# Shaping a minibinder for a macrolide ABC transporter ATP-binding protein

Our target was the macrolide ABC transporter ATP-binding protein from a Clostridiales bacterium.

Target sequence: MIEAKGLRKSFFRNEKSIDVLRDIFLDVRDGDYIAIMGESGSGKSTLMNMIGCLDKPDHGELHLFGKDVRRMSERDLAELRNREIGFVFQSFYLLSGSTAAENVELPMKYAKIPDKERRDRAEALLGGLGLWDRAEHFPSELSGGQRQRVAIARALANRPRLILADEPTGNLDETTRDEVLEIFDDMNKKGVAIVLNTHEKYVAERAGNIKYLKKGRLCDGPS

Starting minibinder: QEKEELKKFFEKNIEKLKENGLDEDEIEDIRKLYEEHVDDNNPPQLKAFLKIVFDQYEKILADDD

Computed backbone of the complex, before any changes:
Amino acid sequence: MIEAKGLRKSFFRNEKSIDVLRDIFLDVRDGDYIAIMGESGSGKSTLMNMIGCLDKPDHGELHLFGKDVRRMSERDLAELRNREIGFVFQSFYLLSGSTAAENVELPMKYAKIPDKERRDRAEALLGGLGLWDRAEHFPSELSGGQRQRVAIARALANRPRLILADEPTGNLDETTRDEVLEIFDDMNKKGVAIVLNTHEKYVAERAGNIKYLKKGRLCDGPS
Amino acid sequence: QEKEELKKFFEKNIEKLKENGLDEDEIEDIRKLYEEHVDDNNPPQLKAFLKIVFDQYEKILADDD
């Protein structure tokens, strides 16, 4: 589902080119659970954005779901992302003027799901994550763990084949972290592929395969 | 400079949504999200979410026309 070969990404800072990703090779198959470990500032979010079609590499080959992303329009990429990829972020990124259910519905509005079907699905997803009584609550009325469950429901809304999770437990206490990690374990057992980045070894150990992002490259071992 | 590029990205896209008729309450909702997180020291992550949201509303607005 993801095939990345020789990806490179640089940025300009203070009139200097800074190589964030130098030579990335990554293969993700259906049902995989991969953790990407790296220090803060190692380029984990940049990598996630490229494999999620949210930013473009400067060089290299990237295929998503058998399609060469270099040959796709922005419209085609947006449709592929909306249909096939769910995103979970450390900061939750819930729209504060929208209820929990309304936040979950937004990807389904893009997909033109009818109103009743969309709302029924949003409520079922929230209920399955222990939030059956929170659908009409705003994010300010939710704990951090509840907000992340809303974000996970949003990520699952269009029944994606892949979840990309960027430090998904980084703002959570240990008990809440463990609860969210169980949710990821359950999704993966149901066949959803997961690519999760983290700086915490405890979190990464949930994955069946750990990659290490160091000096702009992915490695199979900690050293 | 990443924050500067993020600000330009945000302002361009939010203005585009406004010109295309997005409700002022929804514009403010997105702006509030940007303002709450721009200083979180992870510009790539915030830009990623904003791009997802901008693409979603752009599609919704196009279909309502």
């Amino acid at each position: 589902m993801i095939e990345a070969k020789g990806l490179r990404k640089s940025f300009f800072r203070n009139e200097k080119s800074i190589d964030v990703l130098r030579d990335i090779f990554l293969d993700v198959r259906d049902g995989d659970y991969i953790a990407i470990m790296g220090e803060s500032g190692s380029g984990k979010s940049t990598l996630m954005n490229m494999i999620g079609c949210l930013d473009k590499p400067d060089h290299g080959e990237l295929h998503l779901f058998g399609k060469d992303v270099r040959r796709m329009s922005e419209r085609d990429l947006a449709e592929l992302r909306n249909r096939e990829i769910g995103f979970v972020f450390q900061s939750f990124y819930l729209l504060s003027g929208s209820t929990a259910a309304e936040n979950v519905e937004l990807p389904m509005k893009y997909a033109k799901i009818p109103d009743k079907e969309r709302r029924d699905r949003a409520e079922a997803l929230l209920g399955g994550l222990g939030l059956w009584d929170r659908a009409e609550h705003f994010p300010s009325e939710l704990s951090g763990g509840q907000r992340q469950r809303v974000a996970i429901a949003r990520a699952l809304a269009n029944r994606p084949r892949l979840i990309l999770a960027d430090e998904p437990t980084g703002n959570l206490d240990e008990t809440t972290r463990d609860e969210v990690l169980e949710i990821f374990d359950d999704m993966n057992k149901k066949g959803v592929a997961i690519v999760l980045n983290t700086h915490e070894k405890y979190v990464a150990e949930r994955a069946g395969n750990i990659k290490y992002l160091k000096k702009g490259r992915l490695c199979d071992g900690p050293s | 400079q990443e924050k500067e590029e993020l600000k330009k990205f945000f302002e361009k896209n939010i203005e585009k949504l406004k010109e295309n008729g997005l409700d002022e309450d929804e514009i403010e909702d997105i702006r509030k999200l940007y303002e709450e997180h721009v200083d979180d020291n992870n510009p790539p992550q915030l830009k990623a979410f904003l791009k997802i949201v901008f693409d979603q509303y752009e599609k919704i607005l196009a279909d309502d026309d």

All the structures and outcomes here were computed predictions, untested by experiment.

## Around the target's Leu54, Phe89 and Tyr93

We began with D40S and A48M, which left predicted affinity about level. The binder's Ala48 had rested on the target's Phe89, and methionine reached further, to the target's Met48, Asn49 and Leu54. Binder loop position 40 lost only a glancing contact. Extra packing brought no evident reward, so the starting design remained the current lead.

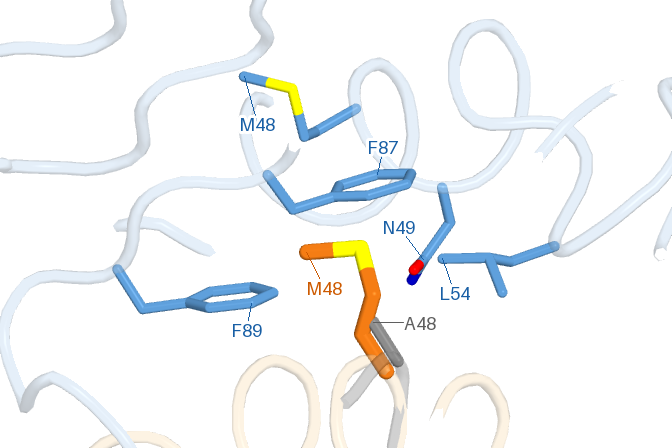
A48M beside the target's Met48, Asn49, Leu54 and Phe89, with the old side chain gray, the new one orange and target residues blue. These views use one predicted model apiece and draw its polar contacts as dashes; the text goes by what most predictions agree on, which may be fewer bonds.

The next candidate combined L33P, D40P and I52V, and ranked far lower. The binder's Pro33 gave up leucine's packing on the target's Tyr93, and the shorter Val52 no longer reached the target's Phe89. Proline, lacking a backbone hydrogen bond donor, may also have disturbed the binder's second helix.

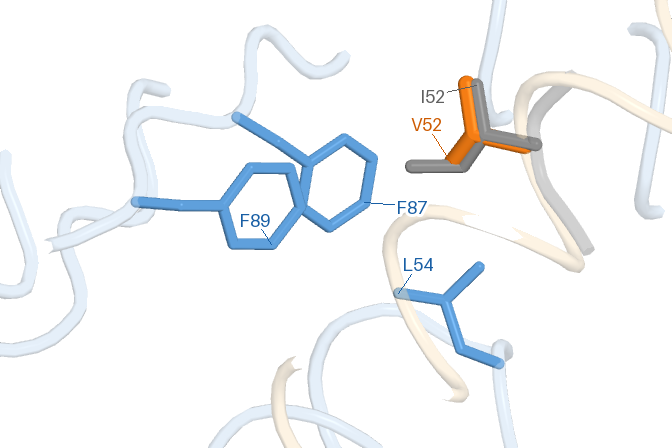
I52V among the target's Leu54, Phe87 and Phe89.

With E2W and D40Q, the ranking hardly moved. The binder's Glu2 had formed a salt bridge with the target's Arg13, which tryptophan merely brushed, while binder position 40 stayed peripheral. That bridge looked dispensable.

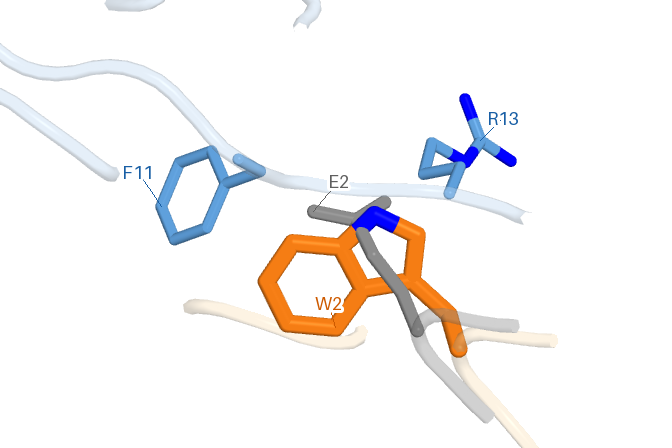
E2W near the target's Phe11 and Arg13.

Then came L33Y with N42L, and predicted affinity fell sharply. The binder's Leu33 had lain against the target's Tyr93, and its Asn42 had grazed the target's Ser45. The new binder could not be placed reliably, leaving no contacts to interpret.

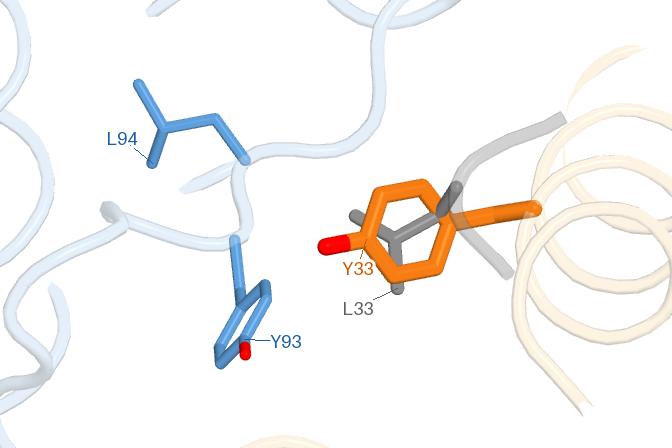
L33Y with the target's Tyr93 and Leu94.

K51W and I52M, both in the binder's third helix, ranked lower. Its Trp51 packed against the target's Leu54 and Asp55 but forfeited lysine's salt bridge to the target's Glu74. Its Met52 kept isoleucine's partners. The lost charge pair or methionine's greater flexibility could have been responsible.

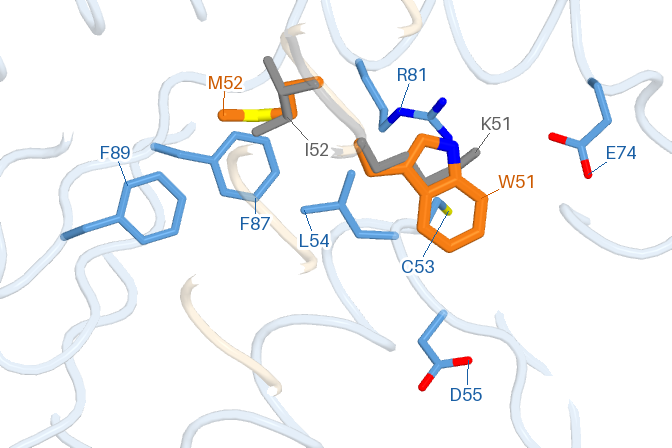
K51W and I52M near the target's Leu54, Asp55, Glu74, Phe87 and Phe89.

## The polar edges and the target's Asp166

Q1H with D29R made little difference to predicted affinity. The binder's Asp29 had hydrogen bonded to the target's backbone at Ser96 and Gly97; arginine kept only the Gly97 bond. The binder's Glu36 picked up the target's Ser96, perhaps compensating, while its His1 found no lasting partner.

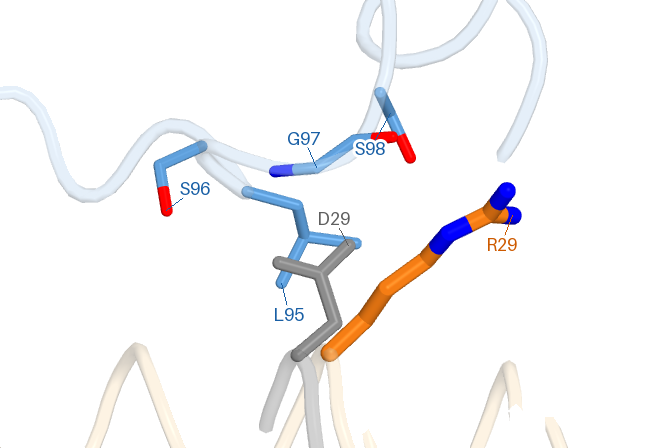
D29R along the target's Leu95, Ser96, Gly97 and Ser98.

A candidate carrying D55E, Q56E and I60L ranked alongside the current lead. The binder's Glu55 preserved the salt bridge to the target's Arg81, though near the target's like-charged Glu74. Binder positions 56 and 60 kept their packing partners, which suggested some tolerance along this stretch.

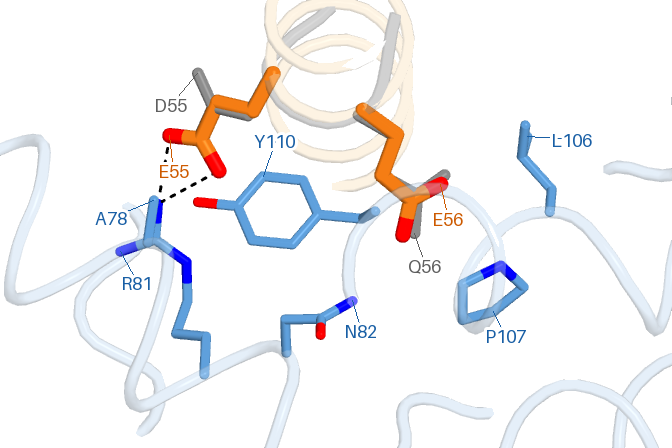
D55E and Q56E facing the target's Ala78, Arg81, Leu106 and Tyr110.

After D29Y, Q45Y and Q56H, predicted affinity fell steeply. The binder's Gln45 had hydrogen bonded to the target's Tyr93 and Asp166; tyrosine made neither bond, and may have been too bulky there. But the binder's Tyr29 also lost the bond to the target's Ser96, and its His56 added packing on the target's Asn82, so the cause stayed uncertain.

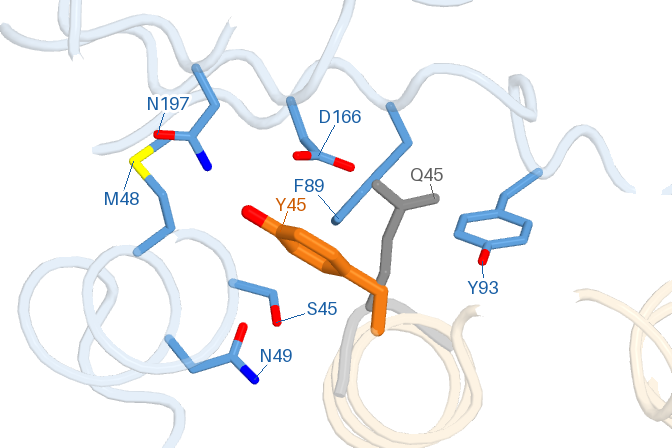
Q45Y amid the target's Ser45, Phe89, Tyr93 and Asp166.

What about P44W with Q45V? The ranking held steady. The binder's Val45 retained packing on the target's Phe89 and Tyr93 without glutamine's hydrogen bonds. Its Trp44 exchanged a backbone bond to the target's Asn49 for packing on the target's Phe11. Either those bonds mattered little, or the new packing offset their loss.

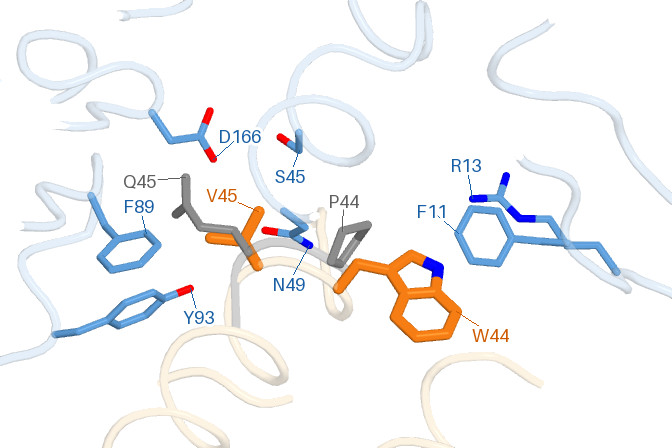
P44W and Q45V with the target's Phe11, Asn49, Phe89 and Tyr93.

## The target's Tyr93 loop and Arg154

K32P and L33Y together ranked far lower. The binder's Tyr33 went beyond leucine's contact with the target's Tyr93, reaching the target's Leu94 and Leu95 and bonding to the latter's backbone. Binder position 32 remained marginal. Proline may have distorted the helix, although both candidates containing Tyr33 had fared badly.

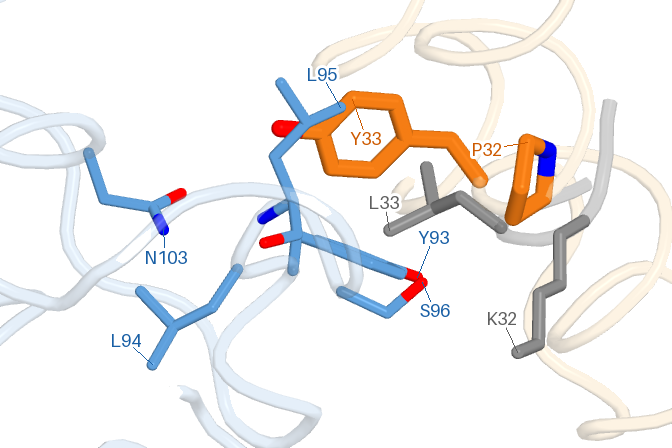
K32P and L33Y beside the target's Tyr93, Leu94, Leu95 and Ser96.

Next came D29N, Q45E and F49M, and predicted affinity rose. The binder's Asn29 kept the bond to the target's Gly97 and added one to Ser98 in the same loop, while its Glu36 took over the target's Ser96. Like phenylalanine before it, the binder's Met49 nestled against the target's Phe89, Tyr93 and Arg154, perhaps fitting more easily through its flexibility. Its Glu45 still bonded to the target's Tyr93 but put negative charge beside the target's Asp166. No substitution could be credited alone, and all three passed into the current lead.

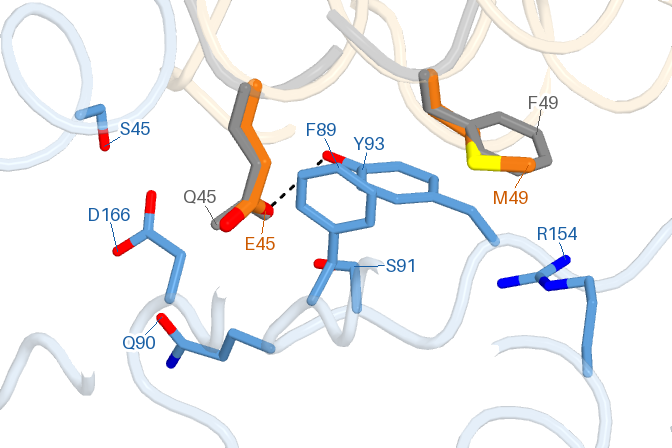
Q45E and F49M against the target's Phe89, Tyr93, Arg154 and Asp166.

On that background, Q1E with L46W ranked lower. The binder's Glu1 gained a bond to the backbone of the target's Asn14, and its Trp46 leaned on the target's Tyr93 as leucine had. However, the binder's Met49 lost contact with the target's Arg154, hinting that the larger ring had shifted the fit.

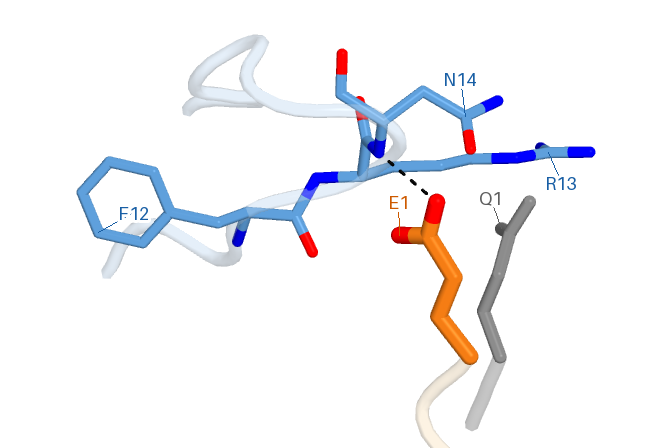
Q1E near the target's Phe12, Arg13 and Asn14.

With L33M, H37Q and M49Q, predicted affinity fell. Binder positions 33 and 37 kept their partners, but its Gln49 lacked methionine's packing on the target's Arg154. A polar amide plausibly suited this largely aromatic site less well than methionine or phenylalanine.

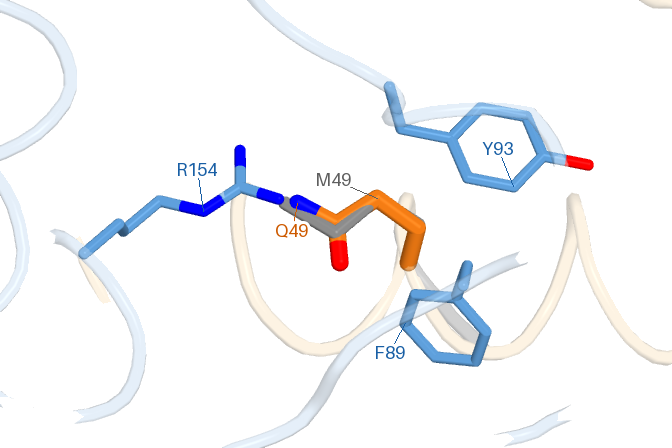
M49Q beside the target's Phe89, Tyr93 and Arg154.

## Along the binder's third helix

The candidate with P44M and E45Q ranked higher. The binder's Met44 lost the backbone bond to the target's Asn49 but spread across the target's Phe11, Ser45 and Thr46. Restoring the binder's Gln45 replaced a likely repulsion from the target's Asp166 with a hydrogen bond. Either could have helped, and both joined Asn29 and Met49 in the current lead.

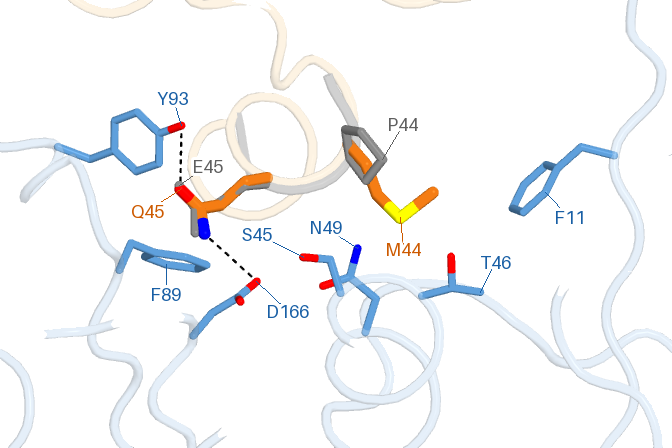
P44M and E45Q with the target's Phe11, Ser45, Thr46, Tyr93 and Asp166.

I30V and L46Y followed, and predicted affinity fell a long way. Their own contacts did not explain it: binder position 30 still skimmed the target's Leu95, and position 46 still held the target's Tyr93. Elsewhere, the binder's Met44 slipped off the target's Ser45 and Thr46, and its Met49 off the target's Arg154. Again, an aromatic ring at binder position 46 may have displaced its neighbours.

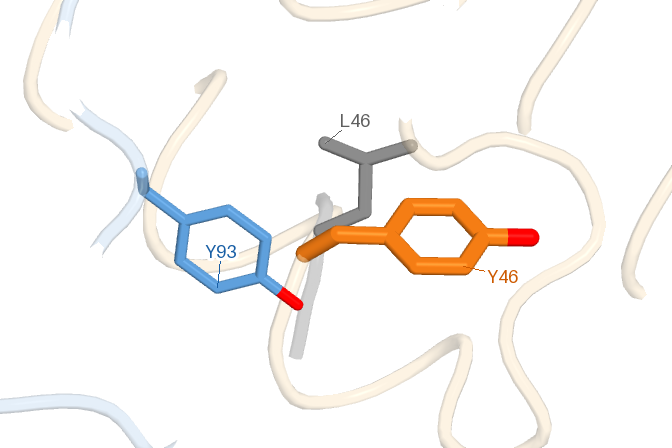
L46Y against the target's Tyr93.

Combining Q1N, L33A and I52F gave a candidate that ranked far lower. The binder's Ala33 fell short of the target's Tyr93, and its Phe52 left the target's Leu54, Phe87 and Phe89 for the target's Pro107. Binder position 1 had scarcely been engaged, so the lost hydrophobic packing seemed the likelier cause.

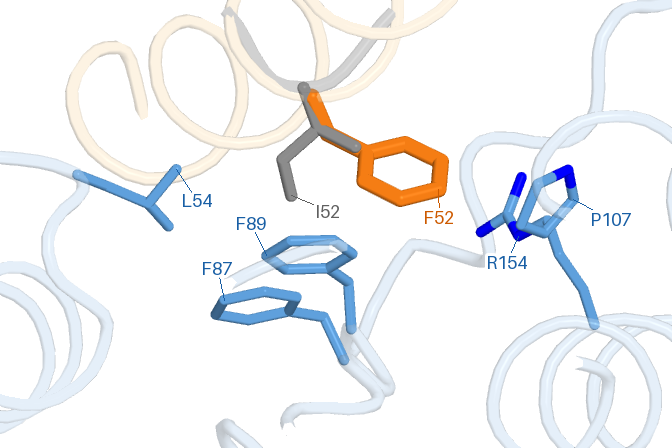
I52F with the target's Leu54, Phe87, Phe89 and Pro107.

Q45N and Q56L left predicted affinity essentially unchanged. The binder's shorter Asn45 kept its bond to the target's Asp166 but lost the one to the target's Tyr93. Its Leu56 traded a bond to the target's Asn82 for packing on the target's Pro107. These exchanges may have balanced, and neither substitution was kept.

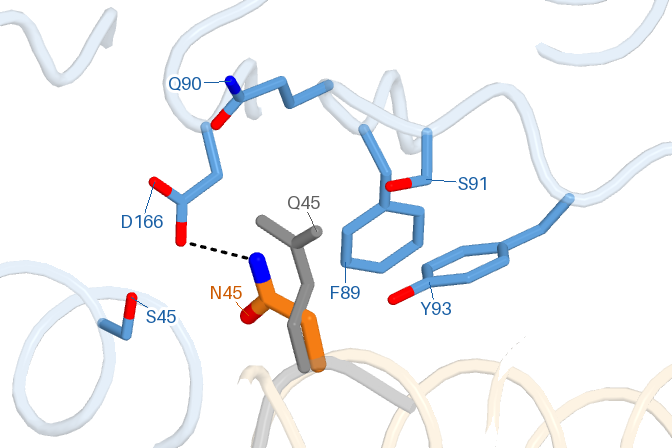
Q45N among the target's Phe89, Tyr93 and Asp166.

## The whole interface

The best design overall carried D29N, P44M and F49M. It ranked higher than the start, with a confidently predicted interface.

Final sequence: QEKEELKKFFEKNIEKLKENGLDEDEIENIRKLYEEHVDDNNPMQLKAMLKIVFDQYEKILADDD

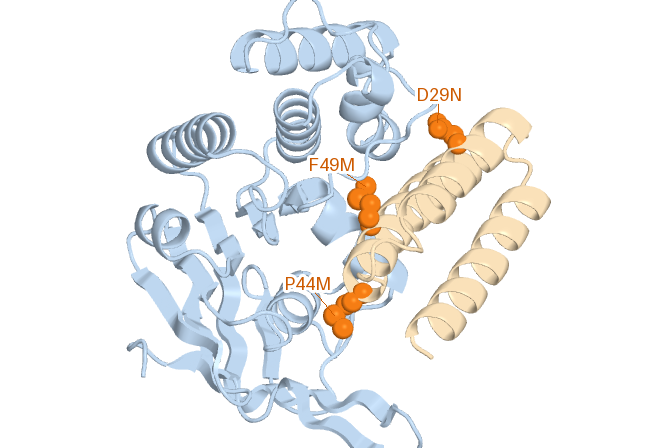
The final complex, with the target pale blue, the binder pale orange and side chains that differ from the start as orange spheres.

So what did this target want? The predictions favored medium-sized hydrophobic side chains at the centre: the binder's Leu33 and Leu46 on the target's Tyr93, its Met49 against the target's Phe89, Tyr93 and Arg154, and its Ile52 on the target's Leu54, Phe87 and Phe89. Every candidate that altered binder position 33, 46 or 52 ranked lower, though always with other substitutions present.

Around that centre, they favored a binder with Met44 reaching the target's Phe11, a neutral amide at position 45 beside the target's Asp166, and Asn29 bonding to the target's Gly97 and Ser98. The binder's Lys51 and Asp55 remained as charge partners for the target's Glu74 and Arg81. The predictions argued against proline within the binder's second helix, aromatic bulk at its positions 33, 45, 46 and 52, and trimming its central side chains until they lost their packing.